A nanobody against the SsrA-binding protein of Helicobacter hepaticus

The surface this nanobody covered on Helicobacter hepaticus SsrA-binding protein was mostly beta strand, with helix and loop residues alongside. It offered hydrophobic and aromatic side chains, backbone available for hydrogen bonds, and positively charged lysine. All structures and effects on binding described here were computed, and none was tested by experiment.

Target sequence: MPIRVIAKNKKAYFDYEILQSLESGIVLQGSEVKSIRAGRVNLKDSFIKIIRGEAFLFNAHISFLQTTYTHFKPNERRERKLLLHKKEIDKLFGSVSKESLSIVPLNIYFNQKNKIKLCIALVRGKKLHDKRESIKKKMLEREARAHMKSYGKKL

Starting nanobody: QVQLVETGGGLVQTGGSLRLSCKASGRTSSIYGMGWFRQAPGKERDFVAKIWWSDGSTTYADSVKGRFTISRDNASNMVYLLMNNLKPEDTAVYYCAASLIFVPIGDDEEEYNYWGQGTQVTVSS

The predicted pose of the binder on its target:
Amino acid sequence: MPIRVIAKNKKAYFDYEILQSLESGIVLQGSEVKSIRAGRVNLKDSFIKIIRGEAFLFNAHISFLQTTYTHFKPNERRERKLLLHKKEIDKLFGSVSKESLSIVPLNIYFNQKNKIKLCIALVRGKKLHDKRESIKKKMLEREARAHMKSYGKKL
Amino acid sequence: QVQLVETGGGLVQTGGSLRLSCKASGRTSSIYGMGWFRQAPGKERDFVAKIWWSDGSTTYADSVKGRFTISRDNASNMVYLLMNNLKPEDTAVYYCAASLIFVPIGDDEEEYNYWGQGTQVTVSS
């Protein structure tokens, strides 16, 4: 079956430099699976932390489709355990701890086996990117001035 | 950090052919797919073609289907765009782009994380 993307974390695509990405499983309740199939999921401002050797997704919003619970409202932003191999978790933890990097979800999709999966990414904030772009513009301006001087000498 | 360098652009007559090349260097092991976009003067940048690493699948814009072929050299981190039967409307700056997103989603620019500087293709009548 073809891969079908359900939702994208559009803000993350623009706010972060993506260093690498990988597939993760996610532990879901049956009601959450139904909501995701209906596209009622929002990854904005969500993030991943590694706690005691396990990975968890925080602040992802999965809206319940129909609820009659007037005395209880399920926590639509509850933390959710991610399913990753131990080797993957250890590598991600090392990167986050050593290099001041973050882990964020990029999208949520049905894979080729029709299972709900999460694309997660190791990322760096674009604040450094903005500084590099400014430096790049200054370098391009210097090159333009040098070319103008070269033209002036020929003329 | 990934750098992309396009080559092979130039001036060609209507009906002619060109082959564009894109070499990826740097942290290329994080690349999951590559594509080509183009921008004609005064227009938005448009999707042309993509190729994906996981299954080798290719996708083309309707305007280039049957005339353009995207291909990959697995050994050298090279991606090619063979452009046949070129038309004046194919005149544009052609950009190579690379995606680090594990699940390639489409032909939108935001899905591509790194871009080359572009190479000019001009098709004369």

Numbering runs sequentially along each chain and follows no antibody scheme. At the start, the binder's CDR3 made most of the interface. Its Leu100 lay against target Ile18 and Leu19, Ile101 against target Tyr13, Ile18 and Leu106, and Phe102 along target Ser21, Leu22 and Glu23. Binder Val103 met target Ile3 and Tyr109, binder Ile105 met target Val5, Lys8 and Asn107, and binder Glu111 formed a salt bridge with that lysine. Tyr32 in CDR1 hydrogen bonded to the backbone of target Ser21. Each round made one mutation in the best design so far, the incumbent.

1. N113Q, in CDR3, was predicted to be helpful and became part of the incumbent. Asparagine and the longer glutamine both only grazed target Ile18, and elsewhere binder Phe102 stopped packing against target Ser21. These contacts did not explain the gain.

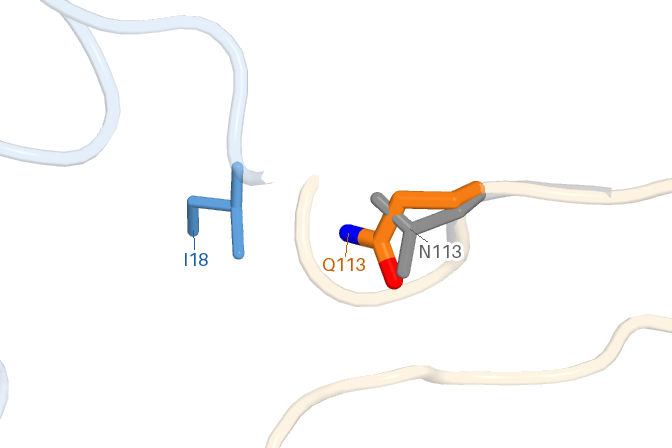
N113Q near target Ile18, with the old binder laid onto the new pose, the old side chain in gray, the new one in orange and the target residue in blue. These views use one predicted model apiece and draw its polar contacts as dashes; the text goes by what most predictions agree on, which may be fewer bonds.

2. L100S, also in CDR3, scored far below the incumbent. Serine kept the backbone hydrogen bond to target Ser21 but lost leucine's packing against target Leu19. New contacts from binder Val103 to target Asn107 and from binder Glu110 to target Phe14 did not compensate. A small polar side chain probably left this hydrophobic spot poorly covered.

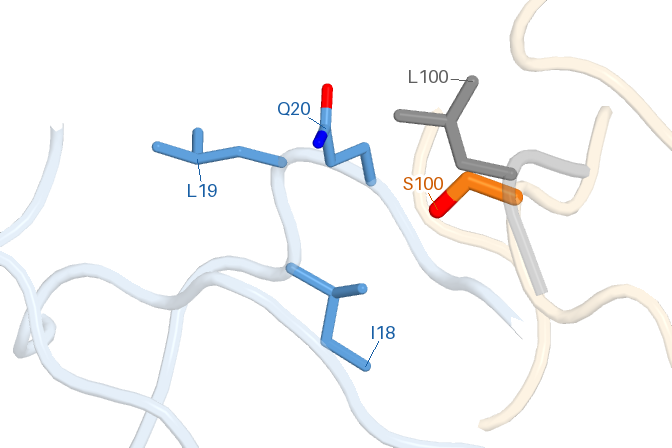
L100S beside target Ile18, Leu19 and Gln20.

3. F102P was predicted to be very harmful. In CDR3, phenylalanine had rested on target Leu22, Glu23 and Tyr109, with a backbone hydrogen bond to target Ser21, whereas proline contacted only target Cys119. Binder Val103 gained target Val5, but binder Tyr32 lost its hydrogen bond and Leu100 its packing. Proline lacks an amide hydrogen and constrains the backbone, which may have disturbed the loop's fit along the strand.

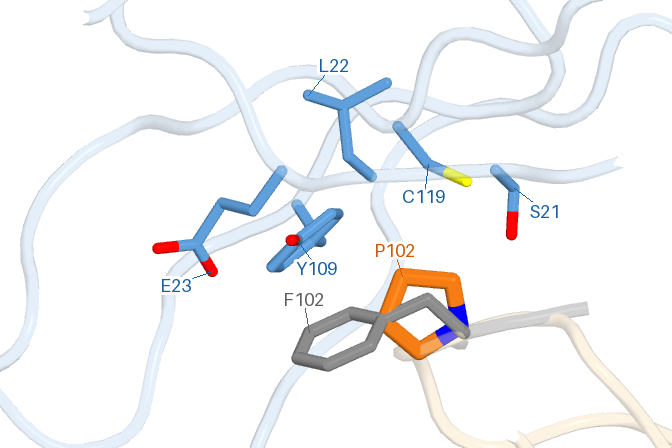
F102P with target Ser21, Leu22, Glu23, Tyr109 and Cys119.

4. With D55N in CDR2, the design scored below the incumbent. Aspartate had been just within reach of target Gln112, and asparagine made no consistent contact. The mutation removed a negative charge, but so marginal a contact offered no clear reason for the decline.

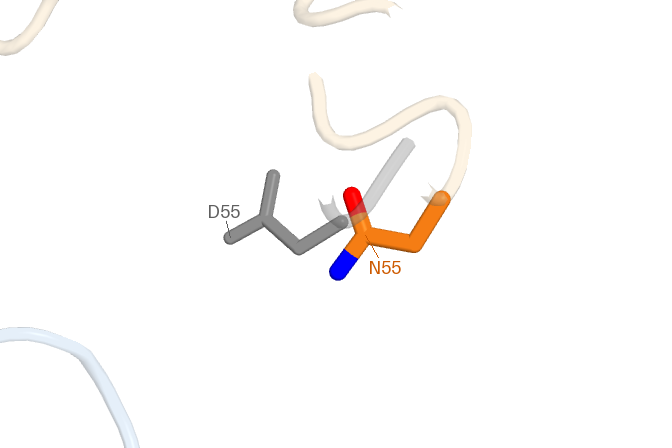
D55N with the old binder laid onto the new pose and no target residue near enough to draw.

5. The neighboring CDR2 mutation S54A was predicted to be harmless, though it brought no gain and was not kept. Serine had brushed target Gln112, and alanine brushed both that residue and target Ile3. The hydroxyl seemed to contribute little at this edge of the interface.

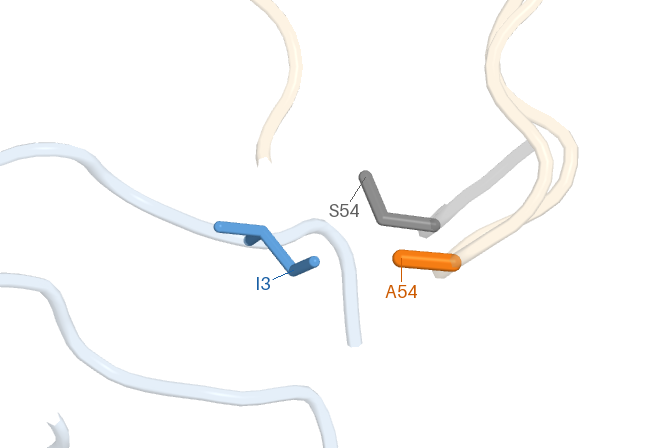
S54A near target Ile3.

6. F102W scored about level with the incumbent, which stayed in place. Tryptophan preserved the backbone bond to target Ser21 and the packing against target Leu22 and Glu23, and it hydrogen bonded to target Tyr109 where phenylalanine had packed. Binder Asp108 gained a salt bridge to target Lys8, while binder Tyr32 lost its bond to Ser21. The site apparently accepted another large aromatic ring.

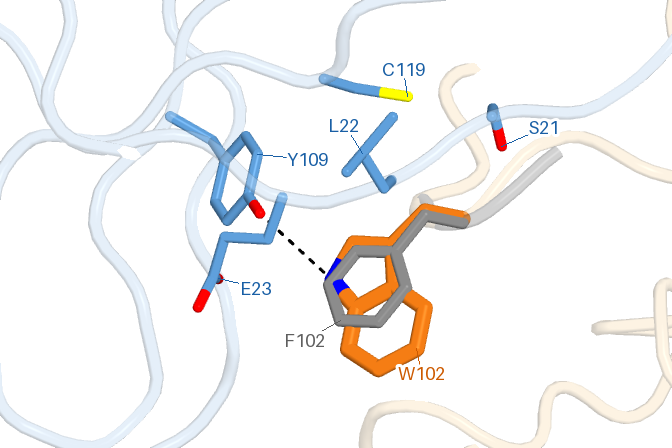
F102W among target Ser21, Leu22, Glu23, Tyr109 and Cys119.

7. In CDR3, V103I was predicted to be harmless but no improvement, so valine remained. Both side chains lay against target Ile3 and Tyr109, although the backbone hydrogen bond to target Asn107 disappeared with isoleucine. There seemed to be room for an extra carbon.

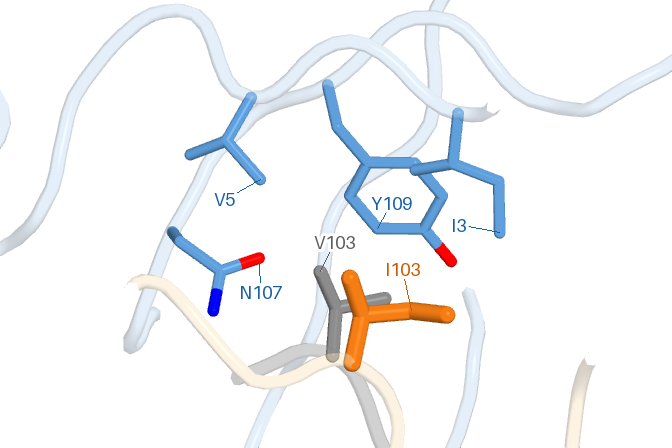
V103I with target Ile3, Val5, Asn107 and Tyr109.

8. L100Y scored below the incumbent. Like leucine, tyrosine packed against target Leu19 and bonded through its backbone to target Ser21, so no lost contact accounted for the result. Its large, flat ring may simply have fitted less well.

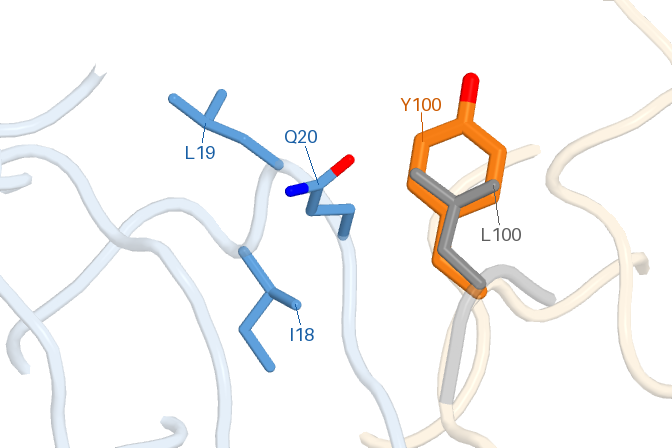
L100Y alongside target Ile18, Leu19 and Gln20.

9. Q113E was predicted to be harmful, and glutamine stayed. Glutamate packed against target Ile18, which glutamine had only grazed. Since the two side chains are nearly the same shape, a plausible cost was placing a charge against a hydrophobic residue.

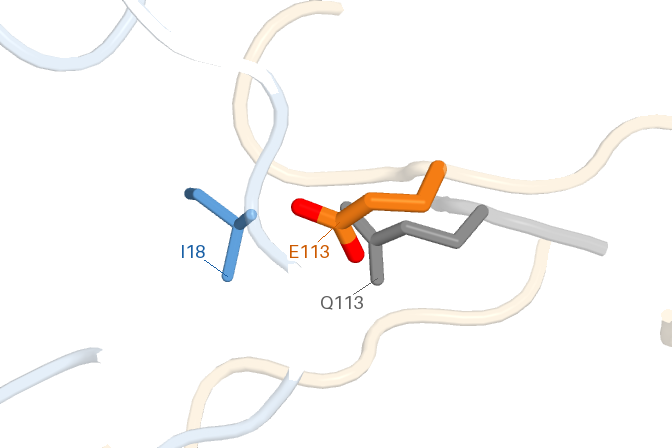
Q113E next to target Ile18.

10. The CDR3 mutation E110Q scored about the same as the incumbent and was not carried forward. Glutamate's salt bridge with target Lys138 gave way to glutamine's packing against target Phe14. Either the exchange was roughly even or that salt bridge had been worth little.

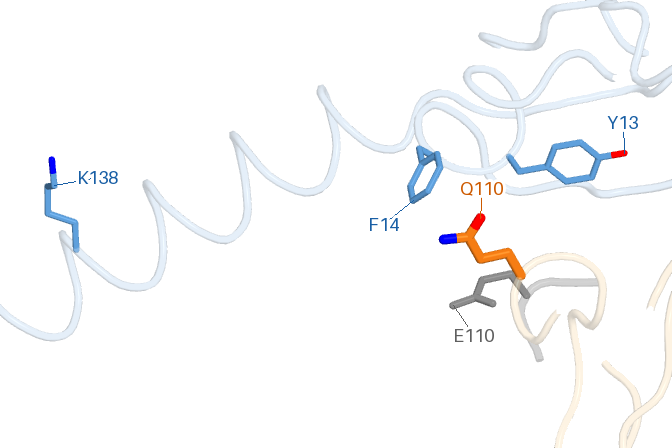
E110Q with target Tyr13, Phe14 and Lys138.

11. L100T was predicted to be harmful. Threonine retained the contacts with target Leu19 and Ser21 and added a hydrogen bond to the backbone of target Ile18. Binder Phe102 and Glu110 also gained packing, against target Ser21 and Phe14 respectively. Despite these additions, a shorter, more polar side chain appeared to be a poor substitute for leucine.

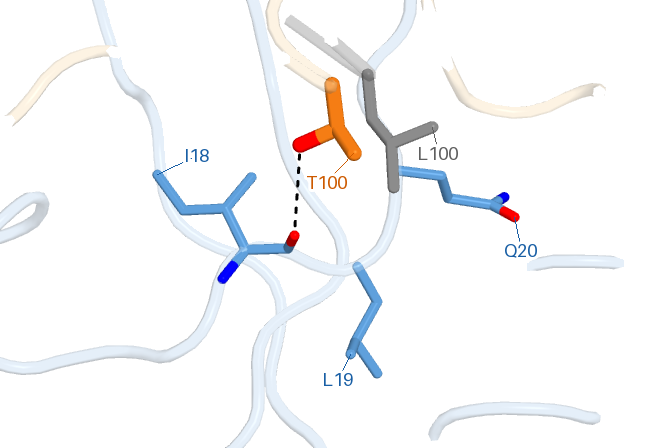
L100T beside target Ile18, Leu19 and Gln20.

12. V103R scored above the incumbent and replaced it, so later rounds carried both N113Q and V103R. Arginine kept valine's packing against target Ile3 and Tyr109 and its backbone hydrogen bond to target Asn107. Its long aliphatic stem could presumably do the work of a hydrophobic residue, but the unchanged contacts left the improvement unexplained.

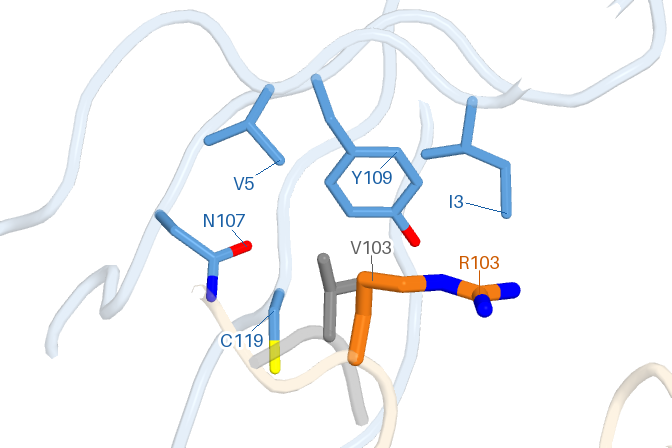
V103R among target Ile3, Val5, Asn107, Tyr109 and Cys119.

13. L100V scored far below the new incumbent. Where leucine had packed against target Leu19, valine also reached target Ile18 and Gln20, and it added a backbone-to-backbone hydrogen bond with target Ser21. The contacts therefore did not explain the loss. Valine, like threonine, branches next to the backbone, which may have suited this loop less than leucine's shape did.

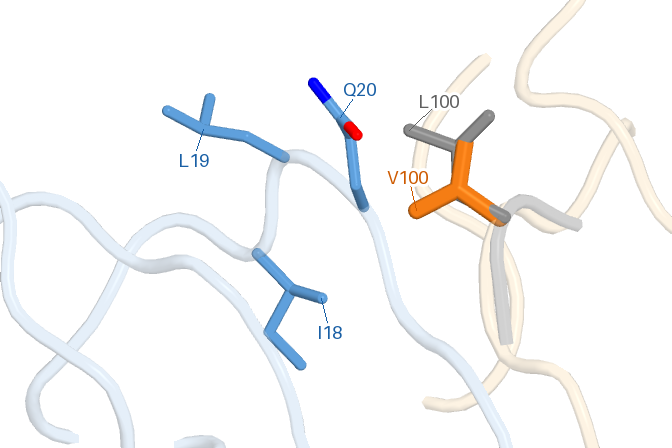
L100V with target Ile18, Leu19 and Gln20.

14. The charge reversal E110K was predicted to be very harmful. In this incumbent, binder Glu110 formed a salt bridge with target Lys8 and lay against target Tyr13. The lysine variant could not be placed reliably on the target, so its contacts were unknown. Repulsion from the target's lysines would fit both this result and the earlier tolerance of neutral glutamine.

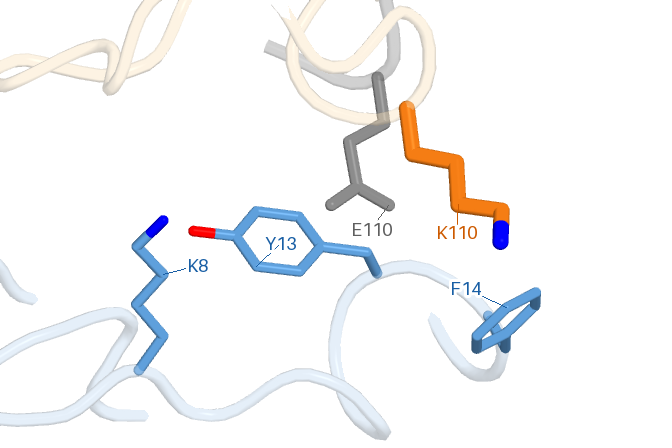
E110K with target Lys8, Tyr13 and Phe14.

15. F102H scored far below the incumbent. Histidine maintained the backbone bond to target Ser21 and the packing against target Leu22 and Glu23, and it packed against Ser21 as well. With no contact lost and tryptophan tolerated earlier, the likeliest reading was that this position needed a larger, more hydrophobic ring than imidazole.

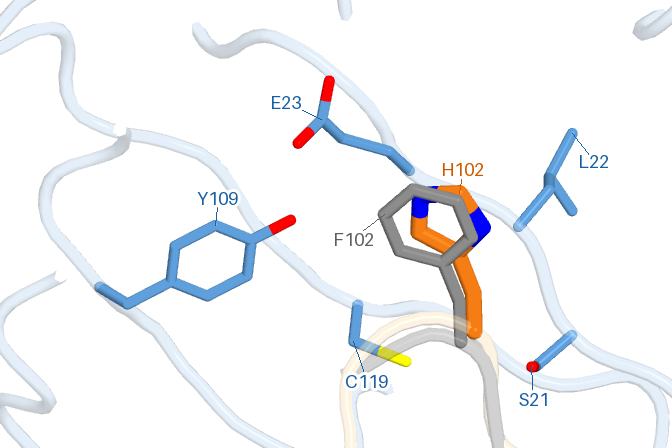
F102H beside target Ser21, Leu22, Glu23, Tyr109 and Cys119.

16. I105E, in CDR3, was predicted to be strongly harmful. Glutamate still touched target Val5 and Lys8 and formed a salt bridge with the latter, but it lost target Asn107. In the binder, Arg103 lost its bond to target Asn107, Glu110 its salt bridge to target Lys8, and Glu111 its hydrogen bond to target Tyr13. Extra packing by binder Leu100 and Phe102 did not make up for this. The new acid may have competed for a lysine that already had partners.

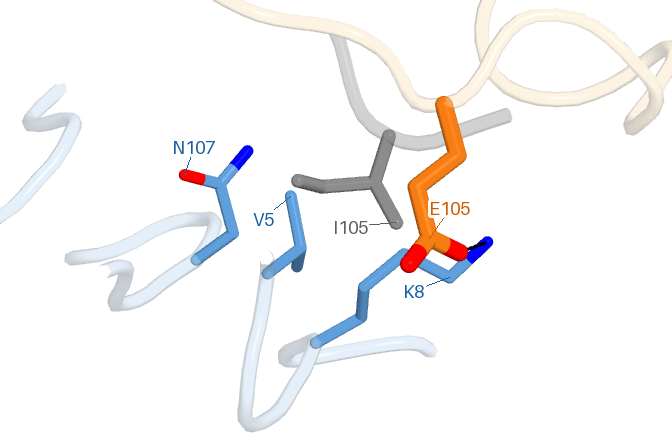
I105E with target Val5, Lys8 and Asn107.

17. I105L scored far below the incumbent. Isoleucine had nestled against target Val5, Lys8 and Asn107, whereas leucine held no stable contact with the target. Because the two are isomers, the result suggested that branching mattered here as well as hydrophobicity.

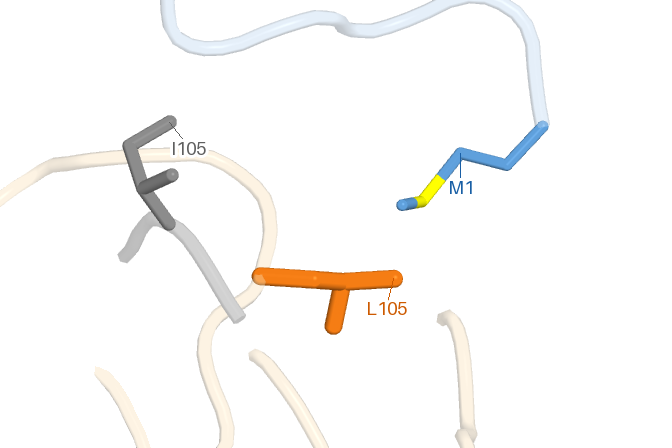
I105L and target Met1, with the old binder laid onto the new pose.

The best design overall came from round 12 and carried N113Q and V103R. It scored far above the starting nanobody, and its interface was predicted with moderate confidence.

Final nanobody: QVQLVETGGGLVQTGGSLRLSCKASGRTSSIYGMGWFRQAPGKERDFVAKIWWSDGSTTYADSVKGRFTISRDNASNMVYLLMNNLKPEDTAVYYCAASLIFRPIGDDEEEYQYWGQGTQVTVSS

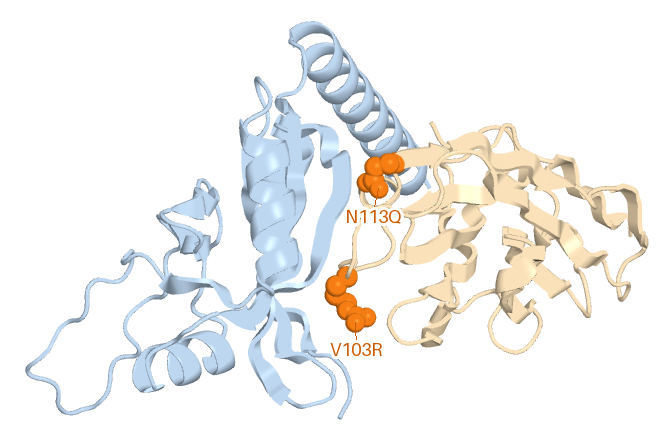
The whole final complex, with the target in pale blue, the binder in pale orange and the side chains changed by N113Q and V103R as orange spheres.

For this target, the predictions favored a CDR3 laid along the strands, with target Ser21 held by hydrogen bonds from binder Tyr32 and the backbones of binder Leu100 and Phe102. Three binder positions were demanding: 100 preferred leucine to every replacement tried, 102 wanted a large aromatic such as phenylalanine or tryptophan, and 105 preferred isoleucine even to leucine. Binder Ile101 covered target Tyr13, Ile18 and Leu106, but was never varied.

Binder position 103 accepted several side chains able to pack against target Ile3 and Tyr109, with arginine doing best, and position 113 favored neutral glutamine. An acidic stretch completed the modeled interface, with binder Asp108, Glu110 and Glu111 paired with target Lys8, and binder Glu109 with target Lys137. In the binder, the predictions argued against lysine at 110, glutamate at 105 or 113, proline or histidine at 102, and asparagine in place of Asp55. They also argued against giving up a well-fitting hydrophobic side chain merely to add contacts.